# Designing a nanobody against dynein light chain

The surface of dynein light chain that this nanobody covers centers on a helix and the loop after it. Beside them lie an exposed tryptophan on a strand and the target's N-terminal segment, so the site mixes hydrophobic side chains, acidic groups and accessible backbone.

Target sequence: MSKHHEFNINADMTKEMQEEARNLVIQAFETESLENGVASFVKREFQKKYKGIWHCVVGKNFGSFVTHEMKGYIYMTWGPLSILLWKTVT

Starting nanobody: EVQLVESGGGVVQPGGSLRLSCAASGFTGRTLRSYWYRQAAGIERELIASIASSGKTAYVDSVKGRFTISRDNSENTMYLQMNSLRAEDTGLYYCAKLIVYYDDDGIPQISPDYWGQGTLVTVSS

This is the structural model for those sequences.
């Protein structure tokens, strides 16, 4: 049996928010066909639930460095996939 | 054990059509997405089509309008209908799936990239 990949998370947000982000990523991959569609889905749903201005990038093997609000940052990897979700004032 | 078996390849003239099938077995999770890739000799596999479990599809520009990805909801079979075939479509075609399952602790796991042996498509006069 081939090995499986769990989410690896580096975050400045509550544990409950991290779990929601993970679940939204799964839902997004189930419903969206393109990576920018996944990013849009996750951003929209997170912004509905937690308020504020959120941004999302989805892809493979990208680097990132962003300025974010306190308790408003998560970088997730899930196998070859990387997901960055962060909050700004504007 | 997860297995993916591609079939339906063959030799066809330019302008012709083929329908590829991908049979998946041995998984216990839920499919989130399915993919078709192709590989010409000496280069890396190229993603050409995808379908999310919602039914939304995407294609690379080189096959858009000519290829159609689909699946059978009652079976774990996926298809690639290829029309208006060109010589540059020659290659080995593979399917792949993104599968999620939850372990005993409720933690989601994704499948690795499973690959079959592929099915060969040759477009020549």
């Amino acid at each position: 049996m081939s090995k499986h990949h769990e989410f690896n998370i580096n975050a400045d947000m509550t544990k409950e928010m991290q779990e929601e982000a993970r679940n939204l990523v799964i839902q997004a991959f189930e419903t969206e066909s393109l990576e920018n569609g996944v990013a849009s889905f996750v951003k929209r749903e997170f912004q509905k639930k937690y308020k504020g201005i959120w941004h999302c990038v989805v892809g493979k093997n990208f680097g990132s460095f962003v300025t974010h609000e306190m308790k408003g940052y998560i970088y997730m990897t899930w196998g070859p996939l990387s997901i960055l979700l962060w909050k700004t004032v504007t | 054990e997860v297995q993916l078996v591609e079939s339906g390849g063959g030799v066809v003239q330019p302008g012709g059509s083929l329908r590829l099938s991908c049979a998946a077995s041995g998984f216990t999770g839920r499919t989130l997405r399915s993919y078709w890739y192709r590989q010409a000799a000496g280069i890396e596999r190229e993603l050409i089509a995808s379908i999310a479990s919602s039914g939304k599809t995407a294609y690379v520009d080189s096959v858009k309008g000519r290829f159609t990805i689909s699946r059978d909801n009652s079976e774990n079979t996926m298809y690639l209908q290829m029309n208006s075939l060109r010589a540059e479509d020659t290659g080995l075609y593979y399917c792949a799936k993104l599968i999620v399952y939850y372990d005993d602790d409720g933690i989601p796991q994704i499948s690795p990239d499973y690959w079959g042996q592929g099915t060969l498509v040759t477009v020549s006069s």

Residues are numbered sequentially along each chain, not by an antibody scheme. At the start, the nanobody's CDR1 and CDR2 loops sit mainly over target Phe29 to Leu34, while CDR3 reaches target Ile26, Trp78 and the N-terminal segment. Each round makes substitutions in the incumbent, the best design so far. Every structure and binding outcome here is predicted by computer, not measured.

Round 1. I110A shortens a CDR3 isoleucine that rests on target His5 and Trp78 and shares a backbone hydrogen bond with His5. Predicted affinity is lower than for the starting design, which stays the incumbent. The variant has no reliable placement, but lost hydrophobic cover for Trp78 is a plausible cause.

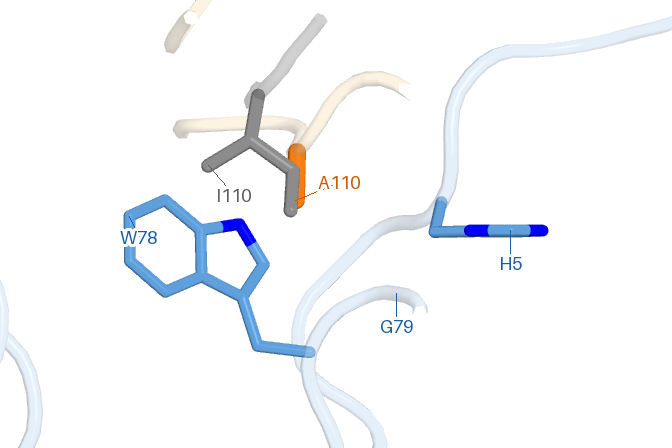
I110A beside target His5 and Trp78, with the old side chain gray, the new one orange and target residues blue. Dashes in these pictures mark polar contacts in a single prediction; the text goes by what most predictions agree on, which may be fewer bonds.

Round 2. R33Y replaces a CDR1 arginine that hydrogen-bonds to the backbone of target Phe29, Glu32 and Ser33 and lies against Phe29 and Ser33. The substitution is computed to be unfavorable and is dropped. Its binding geometry is uncertain, though a rigid tyrosine probably cannot reproduce arginine's fan of hydrogen bond donors.

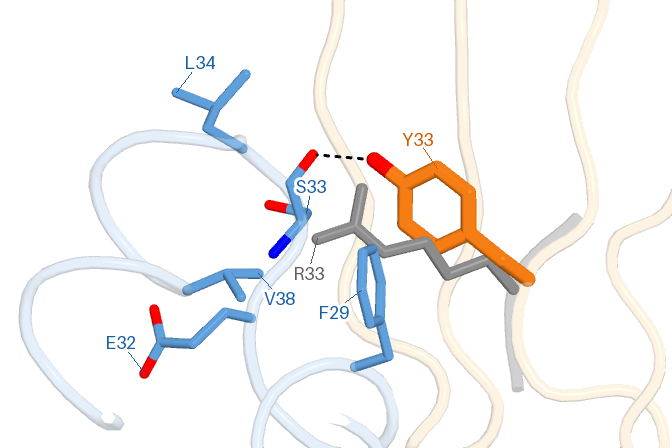
R33Y with target Phe29, Glu32 and Ser33.

Round 3. P108L, Q109V, I110Q and S111T rewrite a stretch of CDR3. Binder Pro108 touches target Phe7, Arg22 and Ile26, Gln109 meets target His4 and Glu6, Ile110 covers target His5 and Trp78, and Ser111 grazes His5. The variant is expected to be a much weaker binder and is discarded. No dependable complex emerges. A polar glutamine beside Trp78 may hurt, but no single substitution can be blamed.

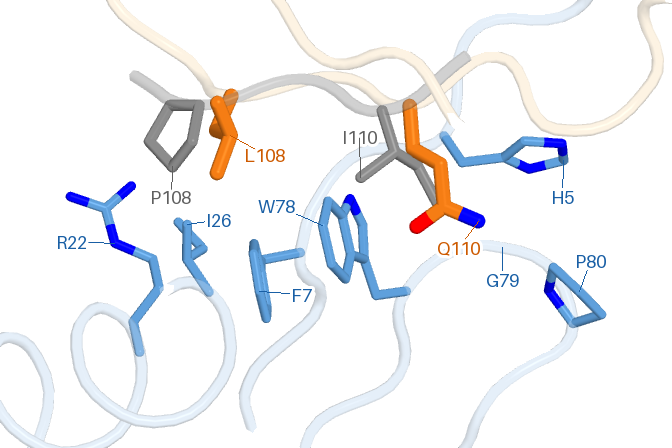
P108L and I110Q among target His5, Phe7, Ile26 and Trp78.

Round 4. A52S adds a hydroxyl to a CDR2 alanine that only brushes target Phe29 to Glu32. This design is predicted to bind far more tightly and becomes the incumbent. Ser52 hydrogen-bonds to the backbone of target Glu30, binder Lys56 bonds to that of target Thr31, and binder Pro108 reaches target Trp78, although some packing along the target loop is lost. The hydroxyl may help seat CDR2 in this version of the interface.

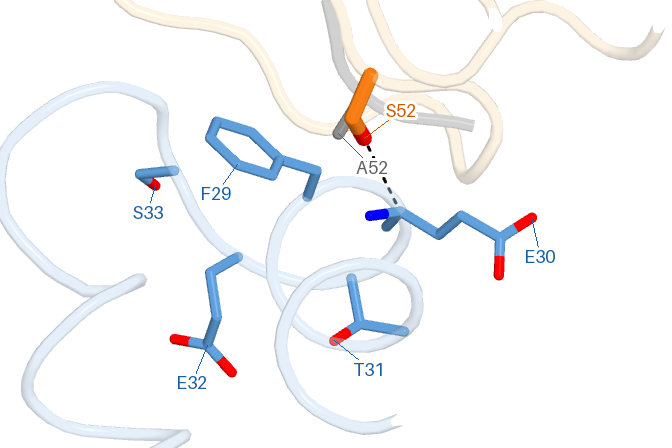
A52S beside target Phe29 to Ser33.

Round 5. L98N and P108V both alter CDR3. Leu98 leans on target Phe29 and Leu81, while Pro108 contacts target Ile26 and Trp78, its backbone hydrogen-bonding to the latter. The pair is computed to be strongly unfavorable, and neither is kept. With no trustworthy structure to inspect, burying a polar asparagine and losing proline's rigidity both remain possible causes.

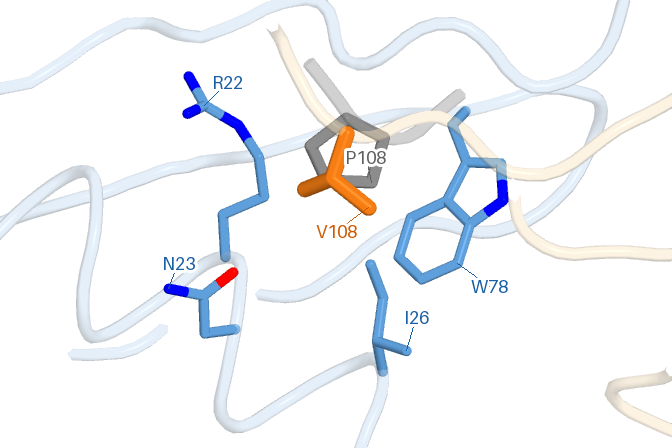
P108V near target Arg22, Ile26 and Trp78.

Round 6. Q109V swaps a CDR3 glutamine, now lying against target Phe7, for a shorter, branched side chain. The result is a poorer predicted binder, so the incumbent stands. Val109 contacts target His5 instead, binder Ile110 trades target Leu81 for Gly79, and binder Tyr37 gains a hydrogen bond to target Lys60. These exchanges do not clearly explain the decline.

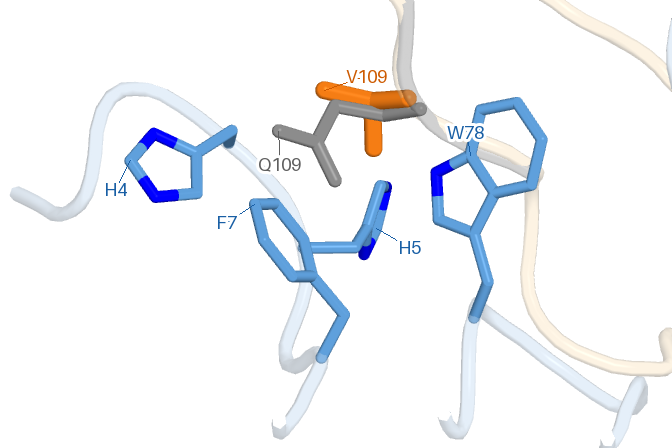
Q109V with target His4, His5 and Phe7.

Round 7. S52K and P108Y enlarge two binder residues: the serine bonded to target Glu30's backbone, and the proline against target Ile26 and Trp78. Predicted affinity is far lower, and both are rejected. The nanobody cannot be placed with confidence; either side chain may be too bulky for its site.

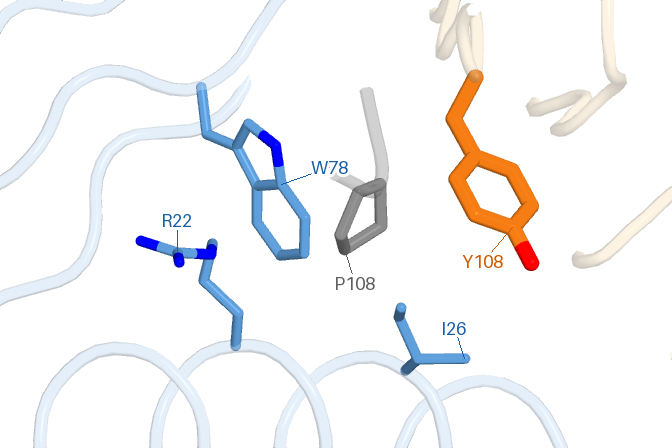
P108Y laid onto the earlier design's pose, near target Arg22, Ile26 and Trp78.

Round 8. R33Q, S54E, Q109V and I110A span all three binder loops. Arg33 bonds to the backbone of target Phe29, Glu32 and Ser33, and Ser54 to that of target Glu30. Gln109 touches target Phe7, and Ile110 covers target Trp78, Pro80 and Leu81. The combination is predicted to bind far more weakly and is set aside. The nanobody shifts, Gln33 loses the bond to Ser33, and Ala110 gives up Pro80 and Leu81 while gaining a backbone bond to target His5. Binder Glu54 also sits close to target Glu30, so repulsion may add to the losses.

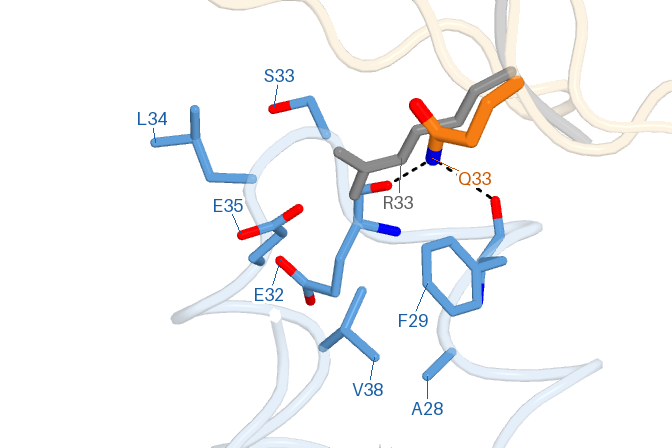
R33Q with target Phe29, Glu32, Ser33 and Glu35.

Round 9. R33Y is tried in the incumbent carrying Ser52, where the arginine still grips the backbone of target Phe29, Glu32 and Ser33. The variant is a much poorer predicted binder and is not retained. Its position on the target is unresolved, and Ser52 apparently cannot make up for losing the arginine.

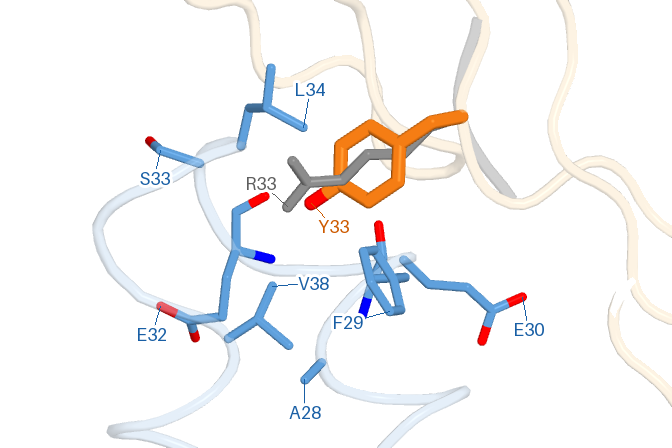
R33Y laid onto the earlier design's pose, beside target Phe29, Glu32 and Ser33.

Round 10. S53G, Y102F, I110L and P112A arrive together. Binder Ser53, Tyr102 and Pro112 only skim target Glu30, Ile26 and Pro80, respectively, while Ile110 sits on target Trp78, Pro80 and Leu81. Predicted affinity is higher, and all four enter the incumbent. Gly53 forms a backbone bond with Glu30, Phe102 meets Ile26, and Ala112 settles on Pro80. Leu110 keeps Trp78 and pairs with the backbone of target His5, while binder Ser52 loses its bond to Glu30. A closer fit at several marginal contacts may explain the gain, though the credit cannot be divided.

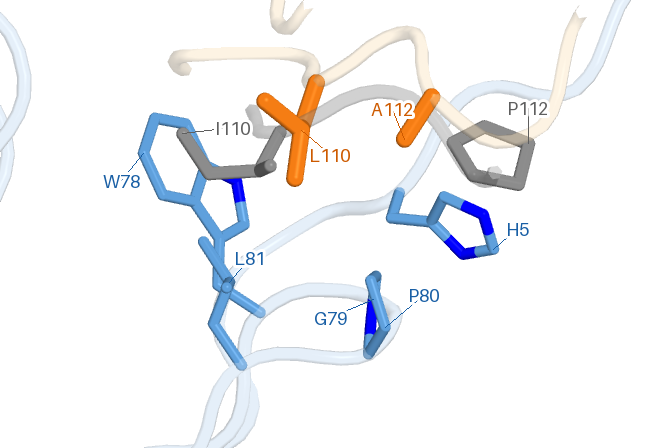
I110L and P112A near target His5, Trp78 and Pro80.

Round 11. Q109P and L110G replace a binder glutamine hydrogen-bonded to target Glu6 and the leucine that touches target Trp78 and pairs with target His5. This variant is expected to be a far weaker binder, leaving the incumbent in place. No convincing bound arrangement is found. Proline removes a backbone donor and glycine removes the side chain, which could disturb both loop shape and packing.

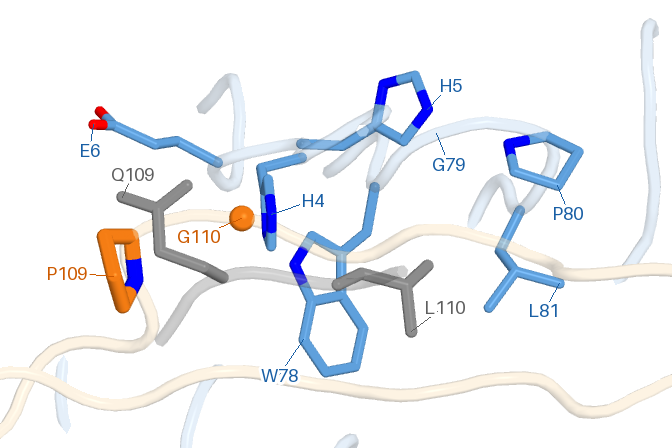
Q109P and L110G laid onto the earlier design's pose, near target His5, Glu6 and Trp78.

Round 12. I107Q and A112E put polar groups in CDR3, where Ile107 touches target Glu6 and Ala112 touches target Pro80. The design is predicted to bind more weakly and is dropped. Gln107 hydrogen-bonds to target Arg22, and Glu112 keeps Pro80 while adding a backbone bond to target Lys3, but binder Phe102 leaves target Ile26. The new bonds may not repay the cost of stripping water from polar groups.

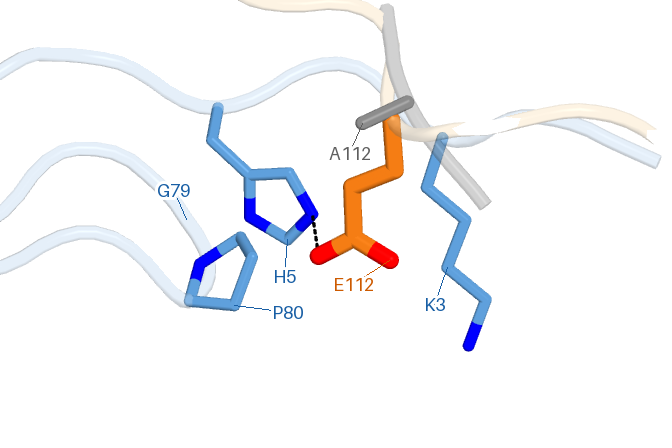
A112E with target Lys3, His5 and Pro80.

Round 13. S52A and Q109V remove polar groups from the binder. Ser52 now bonds to the backbone of target Thr31 and touches target Glu32, while Gln109 bonds to target Glu6. Together they are computed to be favorable, giving a new incumbent. Ala52 makes only light contact, and Val109 lies against target His4 and His5. Binder Tyr101 and Tyr114 gain hydrogen bonds to His4, and Ala112 leaves target Pro80 and pairs with target Lys3. A better hold on the N-terminal segment is a likely reason. Rounds 4 and 6 point the other way, so these positions seem to depend on their surroundings.

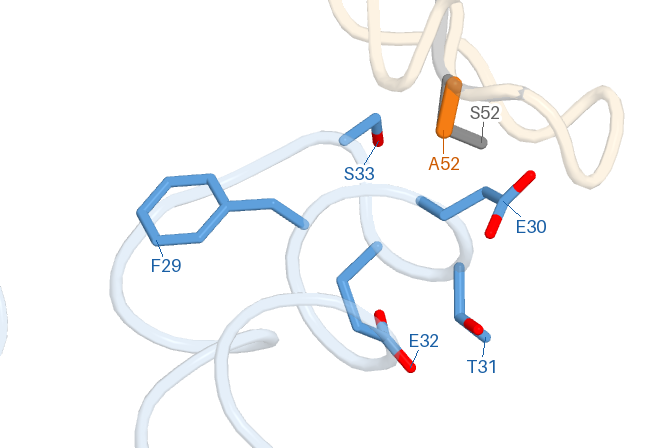
S52A beside target Phe29 to Ser33.

Round 14. L32D and I107L change a CDR1 leucine nestled against target Phe29, Glu30 and Trp78, and a CDR3 isoleucine touching target Glu6. Predicted affinity is much lower, and the incumbent stays. The variant's contacts cannot be assigned reliably. Aspartate is the likelier culprit, since it would put negative charge among aromatic rings and beside Glu30, but it is not tested alone.

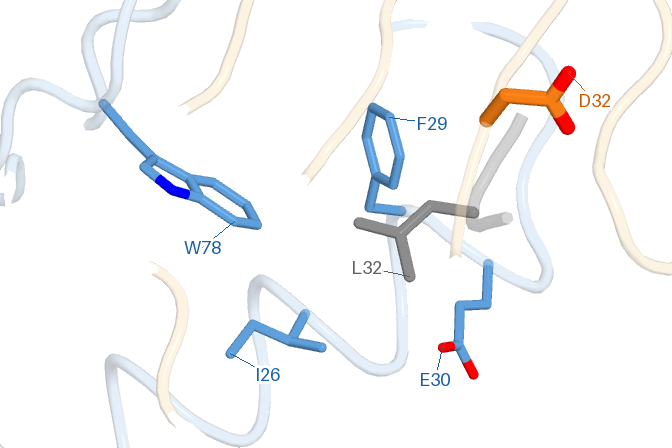
L32D among target Ile26, Phe29, Glu30 and Trp78.

Round 15. P108L alone replaces the CDR3 proline resting on target Phe7 and Ile26. It is computed to be strongly unfavorable and is rejected. Leu108 touches target Arg22 and Ile26, but binder Leu32 and Val100 both lose target Trp78, and Val109 loses target His5. Proline's compact ring probably holds the loop in a shape that lets other residues pack.

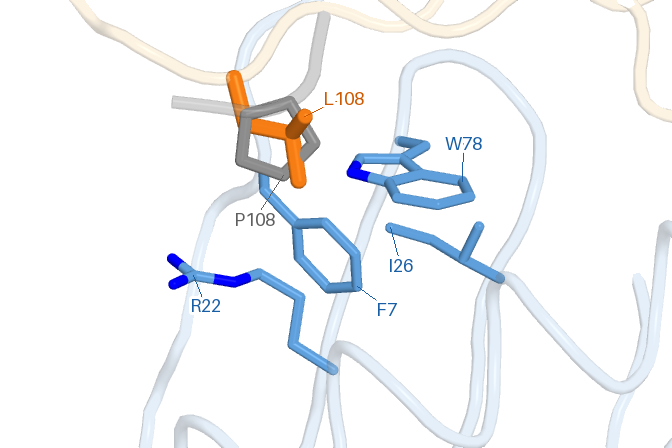
P108L with target Phe7, Arg22, Ile26 and Trp78.

Round 16. T31N, L32I, G53H and A112D are combined. Binder Thr31 grazes target Glu30, and binder Leu32 contacts target Phe29, Glu30 and Trp78. Gly53 and Ala112 make backbone bonds to target Glu30 and Lys3, respectively. A far poorer predicted binder results, and nothing is carried forward. Asn31 has no stable contact, Ile32 retains only Glu30, and His53 keeps the backbone bond. Asp112 bonds to target His5 instead, while binder Tyr114 loses target Lys3 and His4. Reduced aromatic packing and a looser N-terminal hold may both contribute.

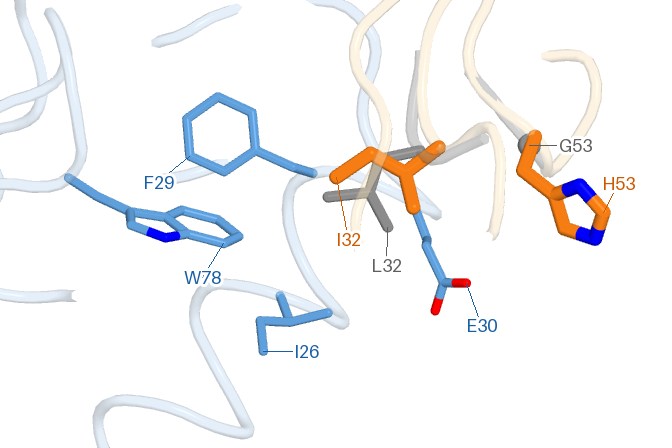
L32I and G53H near target Phe29, Glu30 and Trp78.

Round 17. D103K reverses the charge of a binder aspartate close to target Glu6, and A112W enlarges the alanine whose backbone pairs with target Lys3. The variant is predicted to bind much more weakly, so the incumbent holds. Lys103 forms a salt bridge with Glu6, and Trp112 keeps its backbone bond and touches target Pro80. Elsewhere, however, binder Leu32 loses target Trp78 and binder Ser50 loses its bond to target Ser33. Those losses may outweigh the local gains, though the contacts do not fully explain so large a drop.

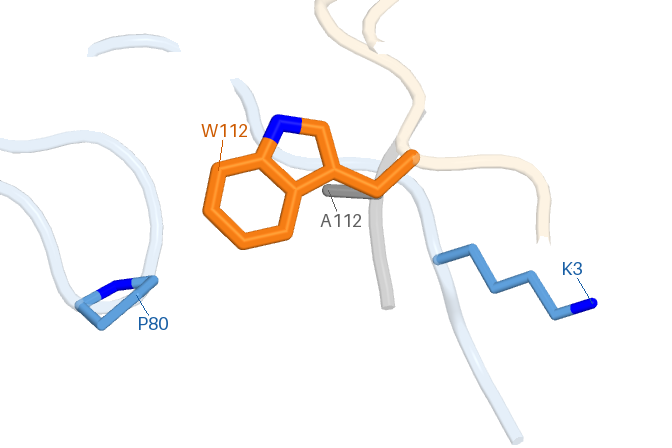
A112W with target Lys3 and Pro80.

The best design is the incumbent from round 13, which is expected to be a far stronger binder than the start. It carries S53G, Y102F, Q109V, I110L and P112A, with position 52 back to alanine.

Final nanobody: EVQLVESGGGVVQPGGSLRLSCAASGFTGRTLRSYWYRQAAGIERELIASIAGSGKTAYVDSVKGRFTISRDNSENTMYLQMNSLRAEDTGLYYCAKLIVYFDDDGIPVLSADYWGQGTLVTVSS

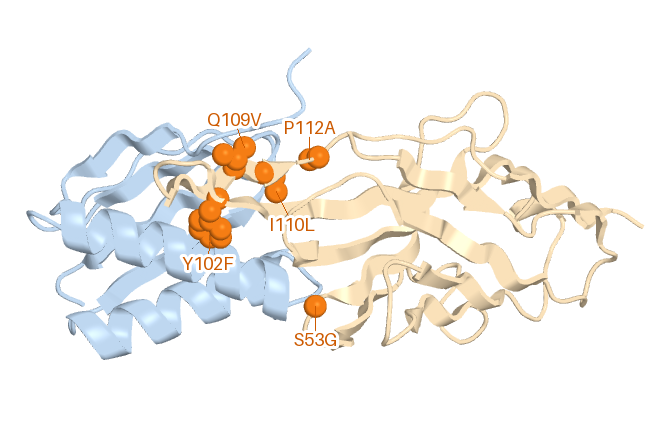
The final complex, with the target pale blue, the binder pale orange and side chains that differ from the start as orange spheres.

The predictions favor a binder that covers target Phe29, Ile26 and Trp78 with well-fitted hydrophobic groups: leucine at binder position 32, proline at 108, and leucine or isoleucine at 110. Around that patch, they favor hydrogen bonds to the target's backbone. Binder Arg33 holds the end of the helix and the following loop, alongside the small Gly53 and Ser54. Binder Leu110 and Ala112 pair with the N-terminal segment, while Tyr101 and Tyr114 engage the side chain of target His4. Serine or alanine at binder position 52, and glutamine or valine at 109, are choices that depend on context.

The predictions disfavor tyrosine at binder position 33, leucine at 108 and alanine at 110, each tested alone. Combined substitutions suggest, less firmly, avoiding acidic residues near target Glu30, polar groups on the hydrophobic patch, and bulky or charged side chains at binder positions 52 and 112.